# An antibody Fv against a Streptomyces ACT domain-containing protein

The binder covered two helices and a connecting loop region on an ACT domain-containing protein from Streptomyces. One helix offered mostly small side chains, the loop carried asparagines and histidines, and the other helix was rich in basic residues.

Target sequence: MEHIRLTVTLRPGHGTLARLATTLNNHHVRDLAYTSAPADTARAVVHVPLPDAVRAQHKLRRMVDVIDVTLD

Starting Fv: VH: QVQLVQSGAEVRKPGASVKVSCKASGDTSEFYSISWVRQAPGQGLEWMGGIFPVFGFANYAQAFQGRVTITANESTSTAYMELSSLRSEDTAIYYCARKEFFRIGEIYWGAGTLVTVSS VL: DIQMTQSPSTLSASIGDRVTITCRASEGIGYSLAWYQQKPGKAPKLLIYKADELQSGAPSRFSGSGSGTDFTLTISSLQPDDFATYYCQQYDFYPLTFGGGTKLEIK

Backbone model:
């Protein structure tokens, strides 16, 4: 199965990682890494199957914590 | 490799409450959801709500908002659904379903709990 | 909330028939659709997920297709074990929602 990387820029805060995980819980996520990023932001790198990528991006962009989501 | 054991059948009068339990045995993963789904006699499946126990976060279907409370006790691997202000139309089989995060095909169902509401 | 409209509500068919059941979502859900089979007195059994992925152990005569709002479940050659009620369910957004069901009966 071909996987696509989503790079998510988030506003860090209470519950941000929990909301990220629950937003994605019904997708076949291969891996998810959540780290600090410059300018008081957080970054998540998520790998999902190609068929899930656009939908996952759409759902993530609806999160209040999410600043940006890019696909590679 | 996960089994879900639900509490036994319940009989209640209108206006009362009922609390049904769903205990998991087998794997002890922390990242899962528990859903509660009911089915009235001769009727379809109706999702009532669910919980993400590791986060303590619950979601409810609009039809049950205000009447249903879903909770979980991680130390006993048990989820609970409490339905209040019971009516005869709440007579149904109540199922719990457990799904692992990130794996849609890994879902486990309880055998169901019959709740009968009659005067 | 996403409404799932399933049709037909009842379907009569003979062994060997090709059977198609449809499910329509009130808004786009991508591929986030499951099909369940349920027999009387039993919990629902997952048959298909991601619209077209056959669950391990499910018979190969079952297939699913569709994306967005329109989905189908097909049984290529109906067998006696297939007389049951079938439900679609979207899992794209909470609250999760089921279709009204299709009761598949012997003709």
């Amino acid at each position: 199965m071909e996987h696509i990387r989503l790079t998510v820029t988030l506003r860090p805060g209470h519950g941000t990682l929990a909301r990220l995980a629950t937003t994605l819980n019904n997708h076949h996520v291969r891996d998810l890494a959540y780290t600090s990023a410059p300018a008081d932001t957080a970054r998540a790198v998520v790998h999902v199957p190609l068929p899930d990528a656009v939908r996952a991006q759409h759902k993530l962009r609806r999160m209040v914590d999410v600043i940006d989501v890019t696909l590679d | 490799q996960v089994q879900l054991v639900q509490s036994g059948a319940e009989v209640r009068k209108p206006g009362a409450s009922v609390k049904v339990s769903c205990k998991a045995s087998g794997d002890t993963s922390e990242f899962y959801s528990i859903s509660w789904v009911r089915q009235a006699p001769g009727q379809g499946l109706e999702w009532m709500g669910g919980i993400f126990p590791v986060f303590g976060f619950a979601n409810y279907a609009q039809a049950f908002q205000g009447r249903v409370t879903i909770t979980a006790n991680e130390s006993t691997s048990t989820a609970y659904m409490e339905l209040s202000s019971l009516r005869s139309e709440d007579t149904a089989i109540y199922y719990c379903a457990r799904k692992e995060f990130f794996r849609i095909g890994e879902i486990y169902w309880g055998a169901g709990t019959l709740v009968t509401v009659s005067s | 909330d996403i409404q799932m409209t399933q049709s037909p509500s009842t379907l009569s068919a003979s062994i060997g028939d090709r059977v198609t059941i449809t499910c329509r979502a009130s808004e786009g859900i991508g591929y986030s659709l499951a099909w369940y089979q349920q027999k009387p007195g039993k919990a629902p059994k997952l048959l298909i997920y991601k619209a077209d992925e056959l669950q391990s152990g499910a018979p190969s005569r079952f297939s699913g297709s569709g994306s967005g709002t329109d989905f189908t479940l097909t049984i290529s050659s109906l067998q006696p074990d297939d007389f049951a009620t079938y439900y679609c369910q979207q899992y794209d957004f909470y609250p999760l929602t089921f279709g009204g069901g299709t009761k598949l009966e012997i003709k």

All structures and binding outcomes here were computed, not measured. Numbering is sequential along each chain. Residues marked heavy or light belong to the binder, and all others to the target.

At the start, the heavy chain lay against Ala18, Ala21 and Thr22, the light chain faced Pro51 through Arg62, and both met at Asn25 and Asn26. Each variant was made from, and compared with, the best design so far, called the incumbent.

## 1. Heavy I104L, light G30A and light Y94F

The binder bearing heavy I104L, light G30A and light Y94F was predicted to stick to the target far worse than the incumbent. It could not be placed reliably on the target. Heavy Ile104 had rested against Asn26 and His28, light Gly30 had grazed Arg55, and light Tyr94 had hydrogen-bonded to Asn25 and Asn26. Phenylalanine lacks the hydroxyl for such bonds, making Y94F a plausible cause, though it was not tested alone.

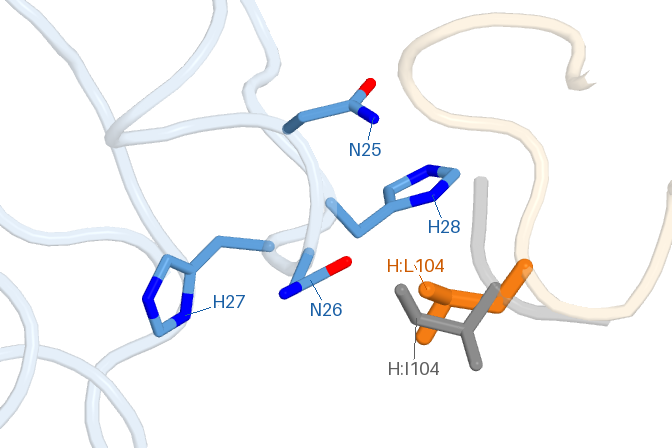
Heavy I104L beside Asn25, Asn26, His27 and His28, with the old side chain gray, the new one orange and target residues blue. Only one of the repeated predictions is pictured each time, with dashes for its possible hydrogen bonds; the text follows the consensus of the predictions, so the two can differ.

## 2. Heavy F55S, heavy R103Y and light G30E

Relative to the incumbent, heavy F55S, heavy R103Y and light G30E seemed, in the model, to strongly disfavor complex formation. No dependable arrangement emerged. Heavy Phe55 in CDR-H2 had covered Ala18, Ala21 and Thr22, a patch that small, polar serine would probably leave exposed. Heavy Arg103 and light Gly30 had made only glancing contact, but the three effects could not be separated.

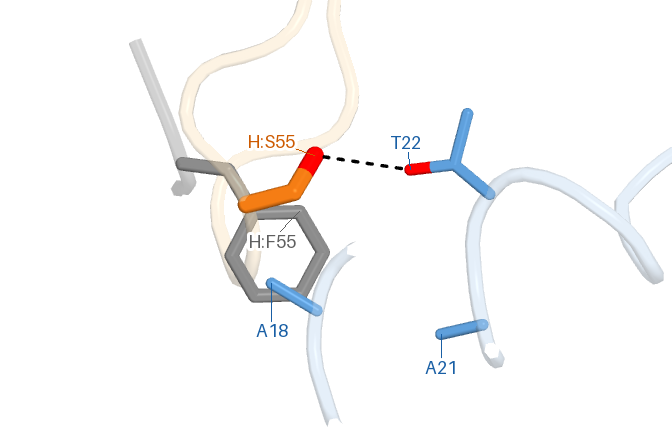
Heavy F55S with Ala18, Ala21 and Thr22.

## 3. Heavy K99Q

The heavy K99Q variant performed far worse than the incumbent in the prediction. Heavy Lys99 in CDR-H3 had hydrogen-bonded to the Asn25 backbone and to Asn26; with glutamine, the complex was no longer well defined. Glutamine can also donate hydrogen bonds, so the loss suggested that lysine's reach or positive charge mattered here.

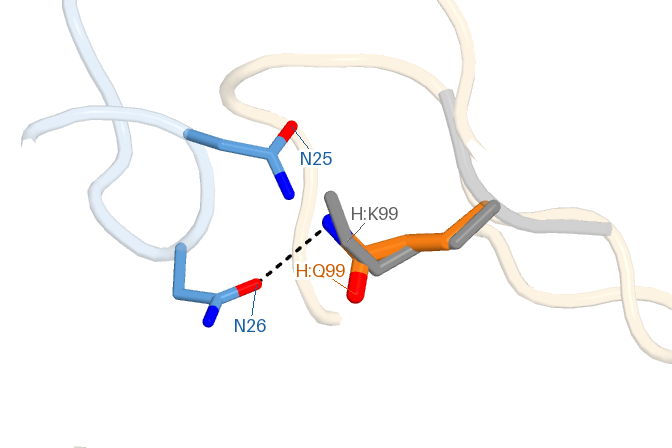
Heavy K99Q with Asn25 and Asn26.

## 4. Light D92E

Light D92E was predicted to leave the Fv a better binder than the incumbent, and it was carried forward. Light Glu92 in CDR-L3 kept the aspartate's salt bridges to Arg55 and Lys59 and its backbone hydrogen bond to Lys59. The longer side chain also lay against both residues, which may have helped.

Elsewhere, heavy Phe57 gained contact with Ala18 and Arg19. Light Gly28 lost its hydrogen bond to Arg55, light Lys50 its salt bridge to Asp52, and light Phe93 its contact with Arg62, so the gain need not have been purely local.

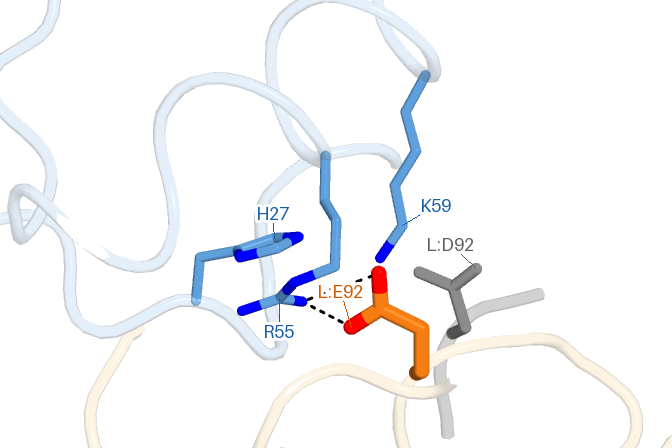
Light D92E with His27, Arg55 and Lys59.

## 5. Heavy F55L, light E92D and light F93E

With heavy F55L, light E92D and light F93E, the binder was a stronger predicted hit than the incumbent and replaced it. Light Phe93 had leaned on Lys59, whereas glutamate formed salt bridges with Arg55 and Arg62, a natural match for this basic helix. Light position 92 returned to aspartate and kept its salt bridges. Heavy Leu55 stayed on Ala18 and Thr22 while trading Ala21 for Arg19.

Heavy Phe102 picked up Ala21 and light Lys50 regained Asp52, while heavy Phe57 lost its contacts. The added charge pairing was a likely contributor, but no change was isolated.

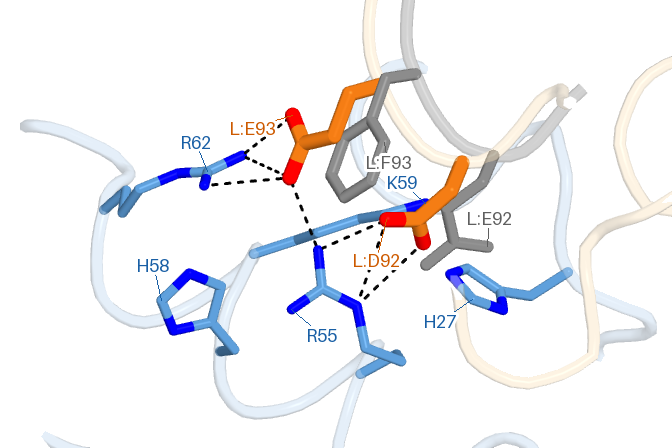
Light E92D and F93E with Arg55, His58, Lys59 and Arg62.

## 6. Heavy E106R

The binder bearing heavy E106R was expected to stick to the target better than the incumbent, and the change was kept. Neither glutamate nor arginine at this CDR-H3 position touched the target consistently, so direct contacts did not explain the gain. Heavy Arg103 did acquire a hydrogen bond to the Val29 backbone, perhaps because the charge reversal shifted the binder's loop.

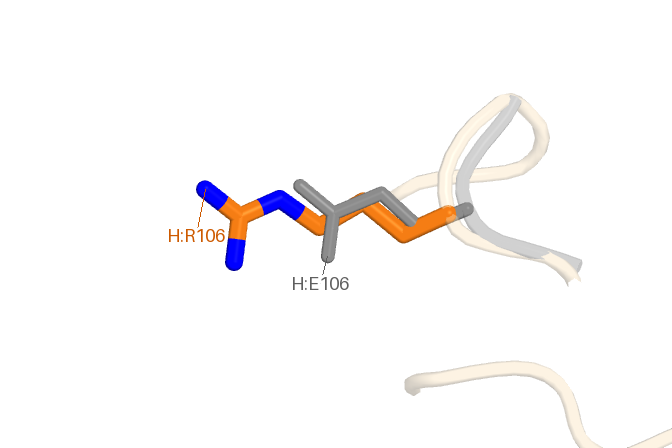
Heavy E106R, with no target residue close enough to be drawn.

## 7. Light Y31N

Relative to the incumbent, light Y31N seemed to leave modelled complex formation about the same, and it was not adopted. Light Tyr31 in CDR-L1 had rested on Pro51, which the smaller asparagine only brushed, while light Lys50 gained contact with His28. Aromatic rings often pair well with proline, but this pairing appeared dispensable or easily compensated.

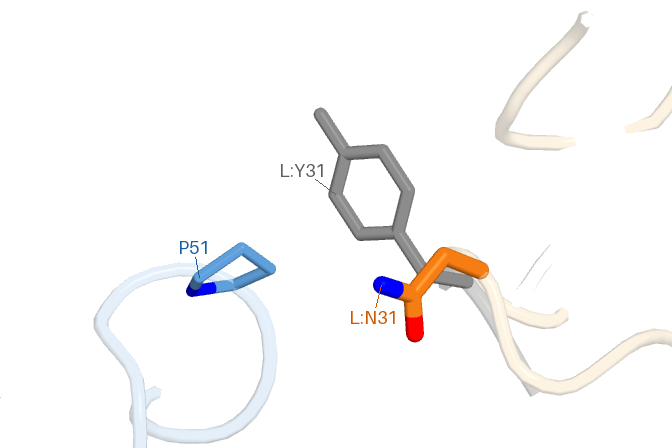
Light Y31N with Pro51.

## 8. Heavy V54W, heavy F102T and light K50L

The variant with heavy V54W, heavy F102T and light K50L performed far worse than the incumbent in the model. Its position on the target was uncertain. Heavy Phe102 had nestled against Ala21, Leu24, Asn25 and Val29, a surface threonine is probably too small to cover. Leucine could not keep light Lys50's salt bridge to Asp52, and tryptophan added bulk where heavy Val54 had skimmed Ala18 and Thr22. Any of these could have contributed.

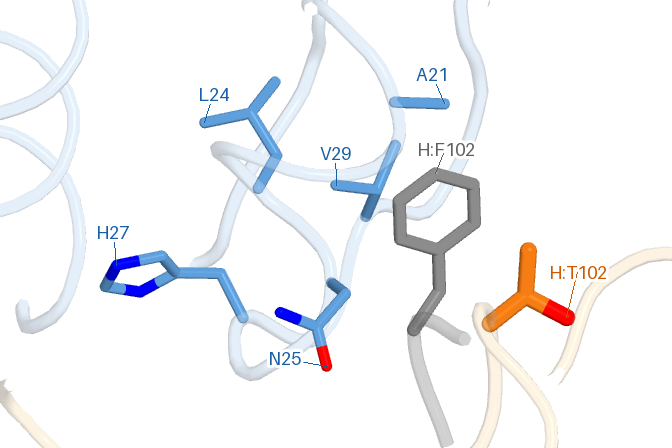
Heavy F102T, laid onto the incumbent's pose, with Ala21, Leu24, Asn25 and Val29.

## 9. Heavy F101L

Heavy F101L was predicted to leave the Fv a much poorer binder than the incumbent. Heavy Phe101 in CDR-H3 had spanned Ala21, Thr22 and Asn25, but leucine reached only Asn25. Heavy Leu55 also came away from Arg19 and Thr22, and light Tyr94 lost its hydrogen bond to Asn26. The broad ring apparently seated its neighbors as well as covering the helix, so hydrophobicity alone was not enough.

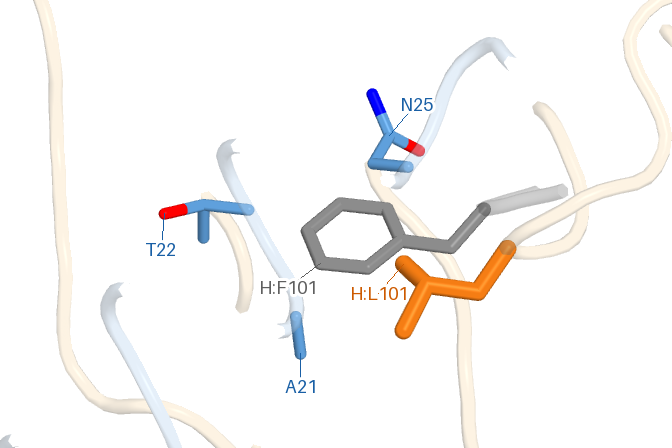
Heavy F101L with Ala21, Thr22 and Asn25.

## 10. Heavy F102V

With heavy F102V, the binder was a far weaker predicted hit than the incumbent. No convincing complex resulted. Besides its side-chain packing, heavy Phe102 had made a backbone-to-backbone hydrogen bond with Asn25. Valine retains those backbone groups, but its short, branched side chain probably could not fill the space by Leu24 and Val29 that held the loop in place.

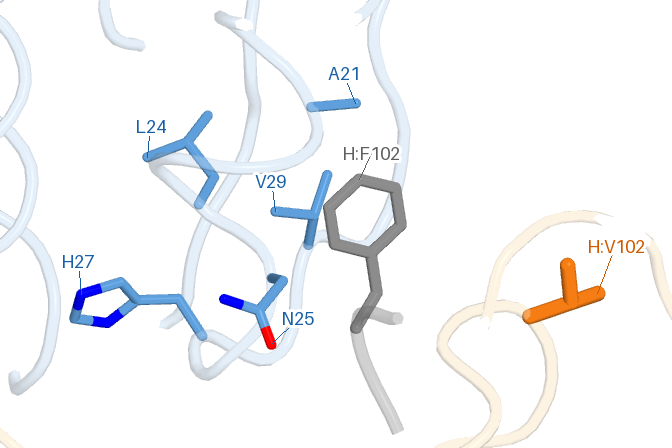
Heavy F102V, laid onto the incumbent's pose, with Ala21, Leu24, Asn25 and Val29.

## 11. Heavy L55T, light Y49S and light D92Y

The binder bearing heavy L55T, light Y49S and light D92Y was predicted to stick far worse than the incumbent. The model found no trustworthy placement. Tyrosine removed the charge that light Asp92 had paired with Arg55 and Lys59. The other changes shrank heavy Leu55, which had lain on Ala18, Arg19 and Thr22, and light Tyr49, a framework residue against His28. Lost charge and lost packing could not be told apart.

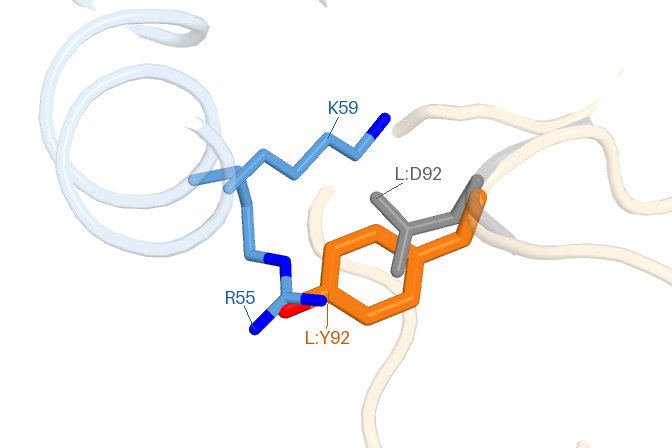
Light D92Y, laid onto the incumbent's pose, with Arg55 and Lys59.

## 12. Heavy K99N, heavy F102L and light G30W

Relative to the incumbent, heavy K99N, heavy F102L and light G30W seemed to strongly disfavor the modelled complex. The binding geometry was unresolved. Asparagine is shorter than heavy Lys99, which had bonded to Asn25 and Asn26, and leucine lacks the flat face of heavy Phe102. Both positions had already proved sensitive alone, so the result said little about tryptophan near Arg55.

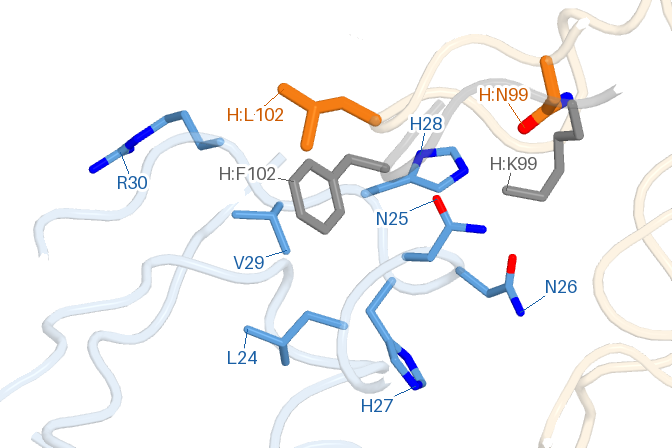
Heavy F102L and K99N with Leu24, Asn25, Asn26 and Val29.

## 13. Light Y91T

The light Y91T variant performed far worse than the incumbent in the prediction. Light Tyr91 in CDR-L3 had pressed against Asn26 and hydrogen-bonded to it through its own backbone; the threonine variant had no reliable fit. Since threonine could offer the same backbone bond, the ring was probably needed to enclose Asn26 or to shape the binder's loop.

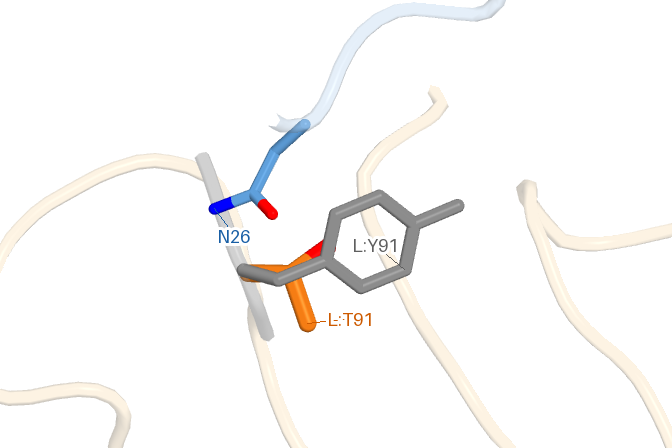
Light Y91T, laid onto the incumbent's pose, with Asn26.

## 14. Heavy F102Y

Heavy F102Y was predicted to leave the Fv a much poorer binder than the incumbent. Adding only a hydroxyl left the complex poorly determined. The ring had sat among Ala21, Leu24, Asn25 and Val29, where a polar tip might clash or be buried without a partner. Together with the valine result, this suggested a snug, largely nonpolar site.

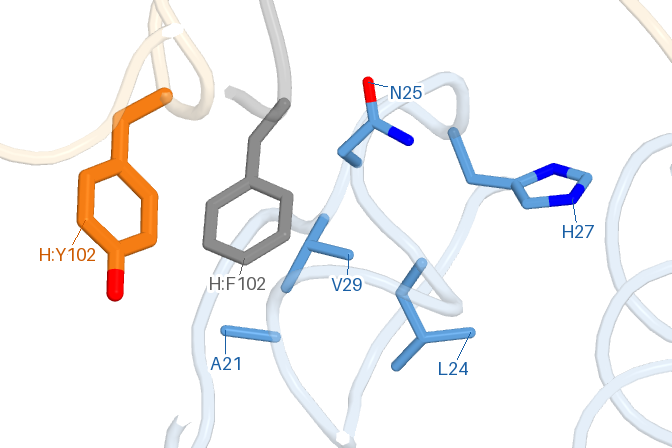
Heavy F102Y, laid onto the incumbent's pose, with Ala21, Leu24, Asn25 and Val29.

## 15. Heavy F52I, F101L and I104V

With heavy F52I, F101L and I104V, the binder was a far weaker predicted hit than the incumbent. Each smaller side chain covered less. Heavy Ile52 kept Thr22 but lost Asn25, heavy Leu101 gave up Ala21 and Thr22 and hardly reached Asn25, and heavy Val104 kept Asn26 but lost His28. New contacts from heavy Ser33 to Asn25 and heavy Phe57 to Ala18 and Arg19 did not compensate. F101L had been very costly alone and could have accounted for the result.

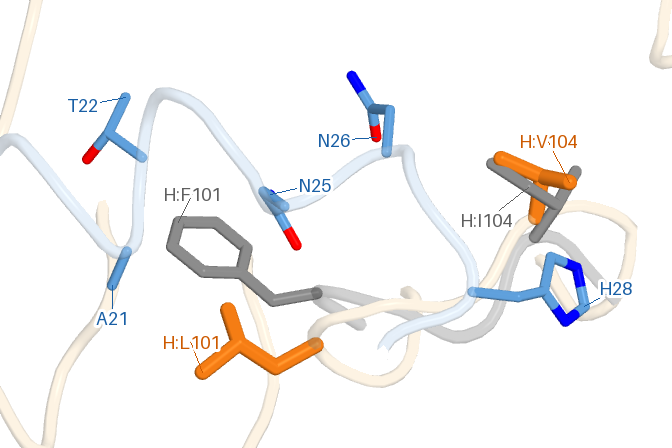
Heavy F101L and I104V with Ala21, Thr22, Asn25, Asn26 and His28.

## 16. Heavy F31L and light G30Y

The binder bearing heavy F31L and light G30Y was expected to stick better than the incumbent, and both changes were carried forward. Light Gly30 had scarcely reached Arg55, whereas tyrosine lay against it and hydrogen-bonded to His58. An aromatic face suits arginine, and a hydroxyl suits histidine. Heavy Leu31 in CDR-H1 just brushed Ala21, where phenylalanine had made no consistent contact. The contacts pointed toward the tyrosine, although neither change was tested alone.

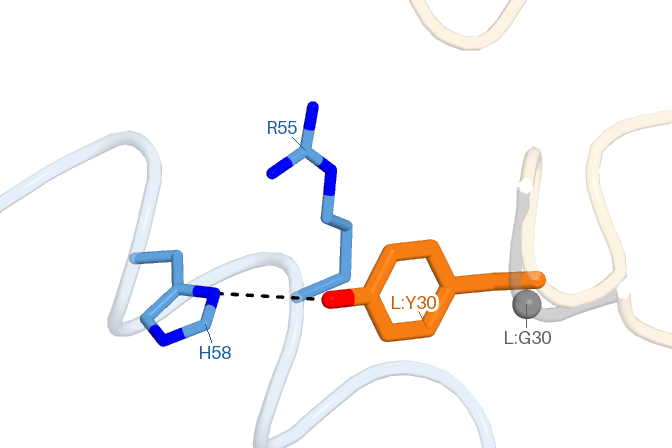
Light G30Y with Arg55 and His58.

## 17. Heavy F102Y and light D92N

Relative to the incumbent, heavy F102Y and light D92N seemed to strongly disfavor complex formation in the model. No credible docking remained. Asparagine kept the size of light Asp92 but lacked the charge for salt bridges to Arg55 and Lys59. F102Y had already been very damaging alone, so the cost of removing that charge stayed unknown.

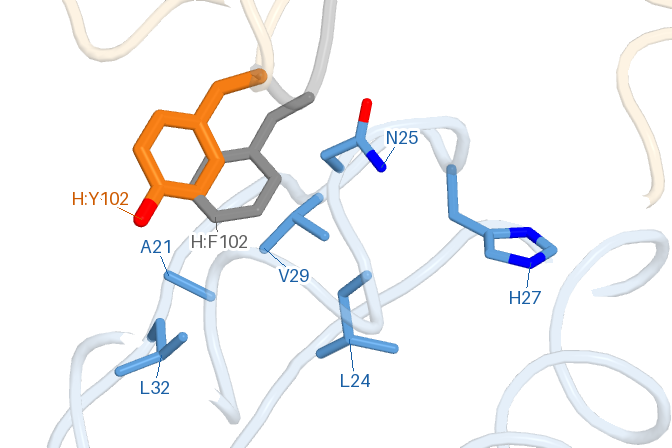
Heavy F102Y, laid onto the incumbent's pose, with Ala21, Leu24, Asn25, Val29 and Leu32.

## The best design and the target's preferences

Variant 16 was the best overall, with a confidently modelled interface and far better predicted binding than the start. It carried heavy F31L, F55L and E106R, and light G30Y and F93E.

Final Fv: VH: QVQLVQSGAEVRKPGASVKVSCKASGDTSELYSISWVRQAPGQGLEWMGGIFPVLGFANYAQAFQGRVTITANESTSTAYMELSSLRSEDTAIYYCARKEFFRIGRIYWGAGTLVTVSS VL: DIQMTQSPSTLSASIGDRVTITCRASEGIYYSLAWYQQKPGKAPKLLIYKADELQSGAPSRFSGSGSGTDFTLTISSLQPDDFATYYCQQYDEYPLTFGGGTKLEIK

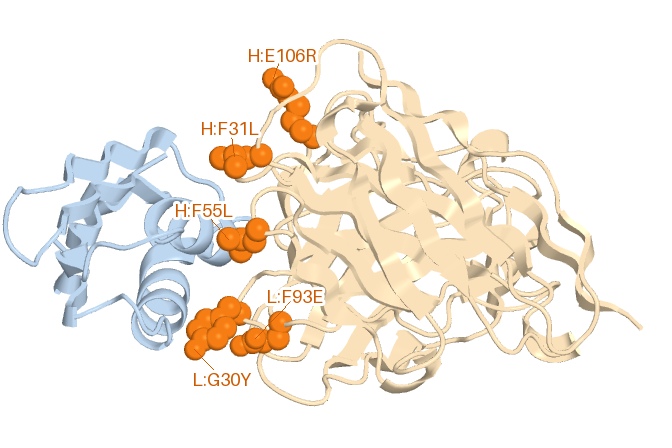
The whole final complex, with the target pale blue, the binder pale orange and side chains that differ from the start as orange spheres.

The predictions favored a closely fitted core around Asn25 and Asn26. Single changes supported phenylalanine at heavy 101 and 102, lysine at heavy 99 and tyrosine at light 91. Contacts and grouped changes also suggested keeping the hydroxyl of light Tyr94 and sizeable hydrophobic side chains at heavy 52, 55 and 104.

Along the basic helix, the favored designs had aspartate or glutamate at light 92, glutamate at light 93 and tyrosine at light 30, although the last two arrived with other changes. Arginine at heavy 106 helped without steady contact, and light 31 tolerated asparagine.

The predictions argued against shrinking the core aromatics, adding a hydroxyl at heavy 102 or neutralizing heavy Lys99 and, less certainly, against removing the acid at light 92.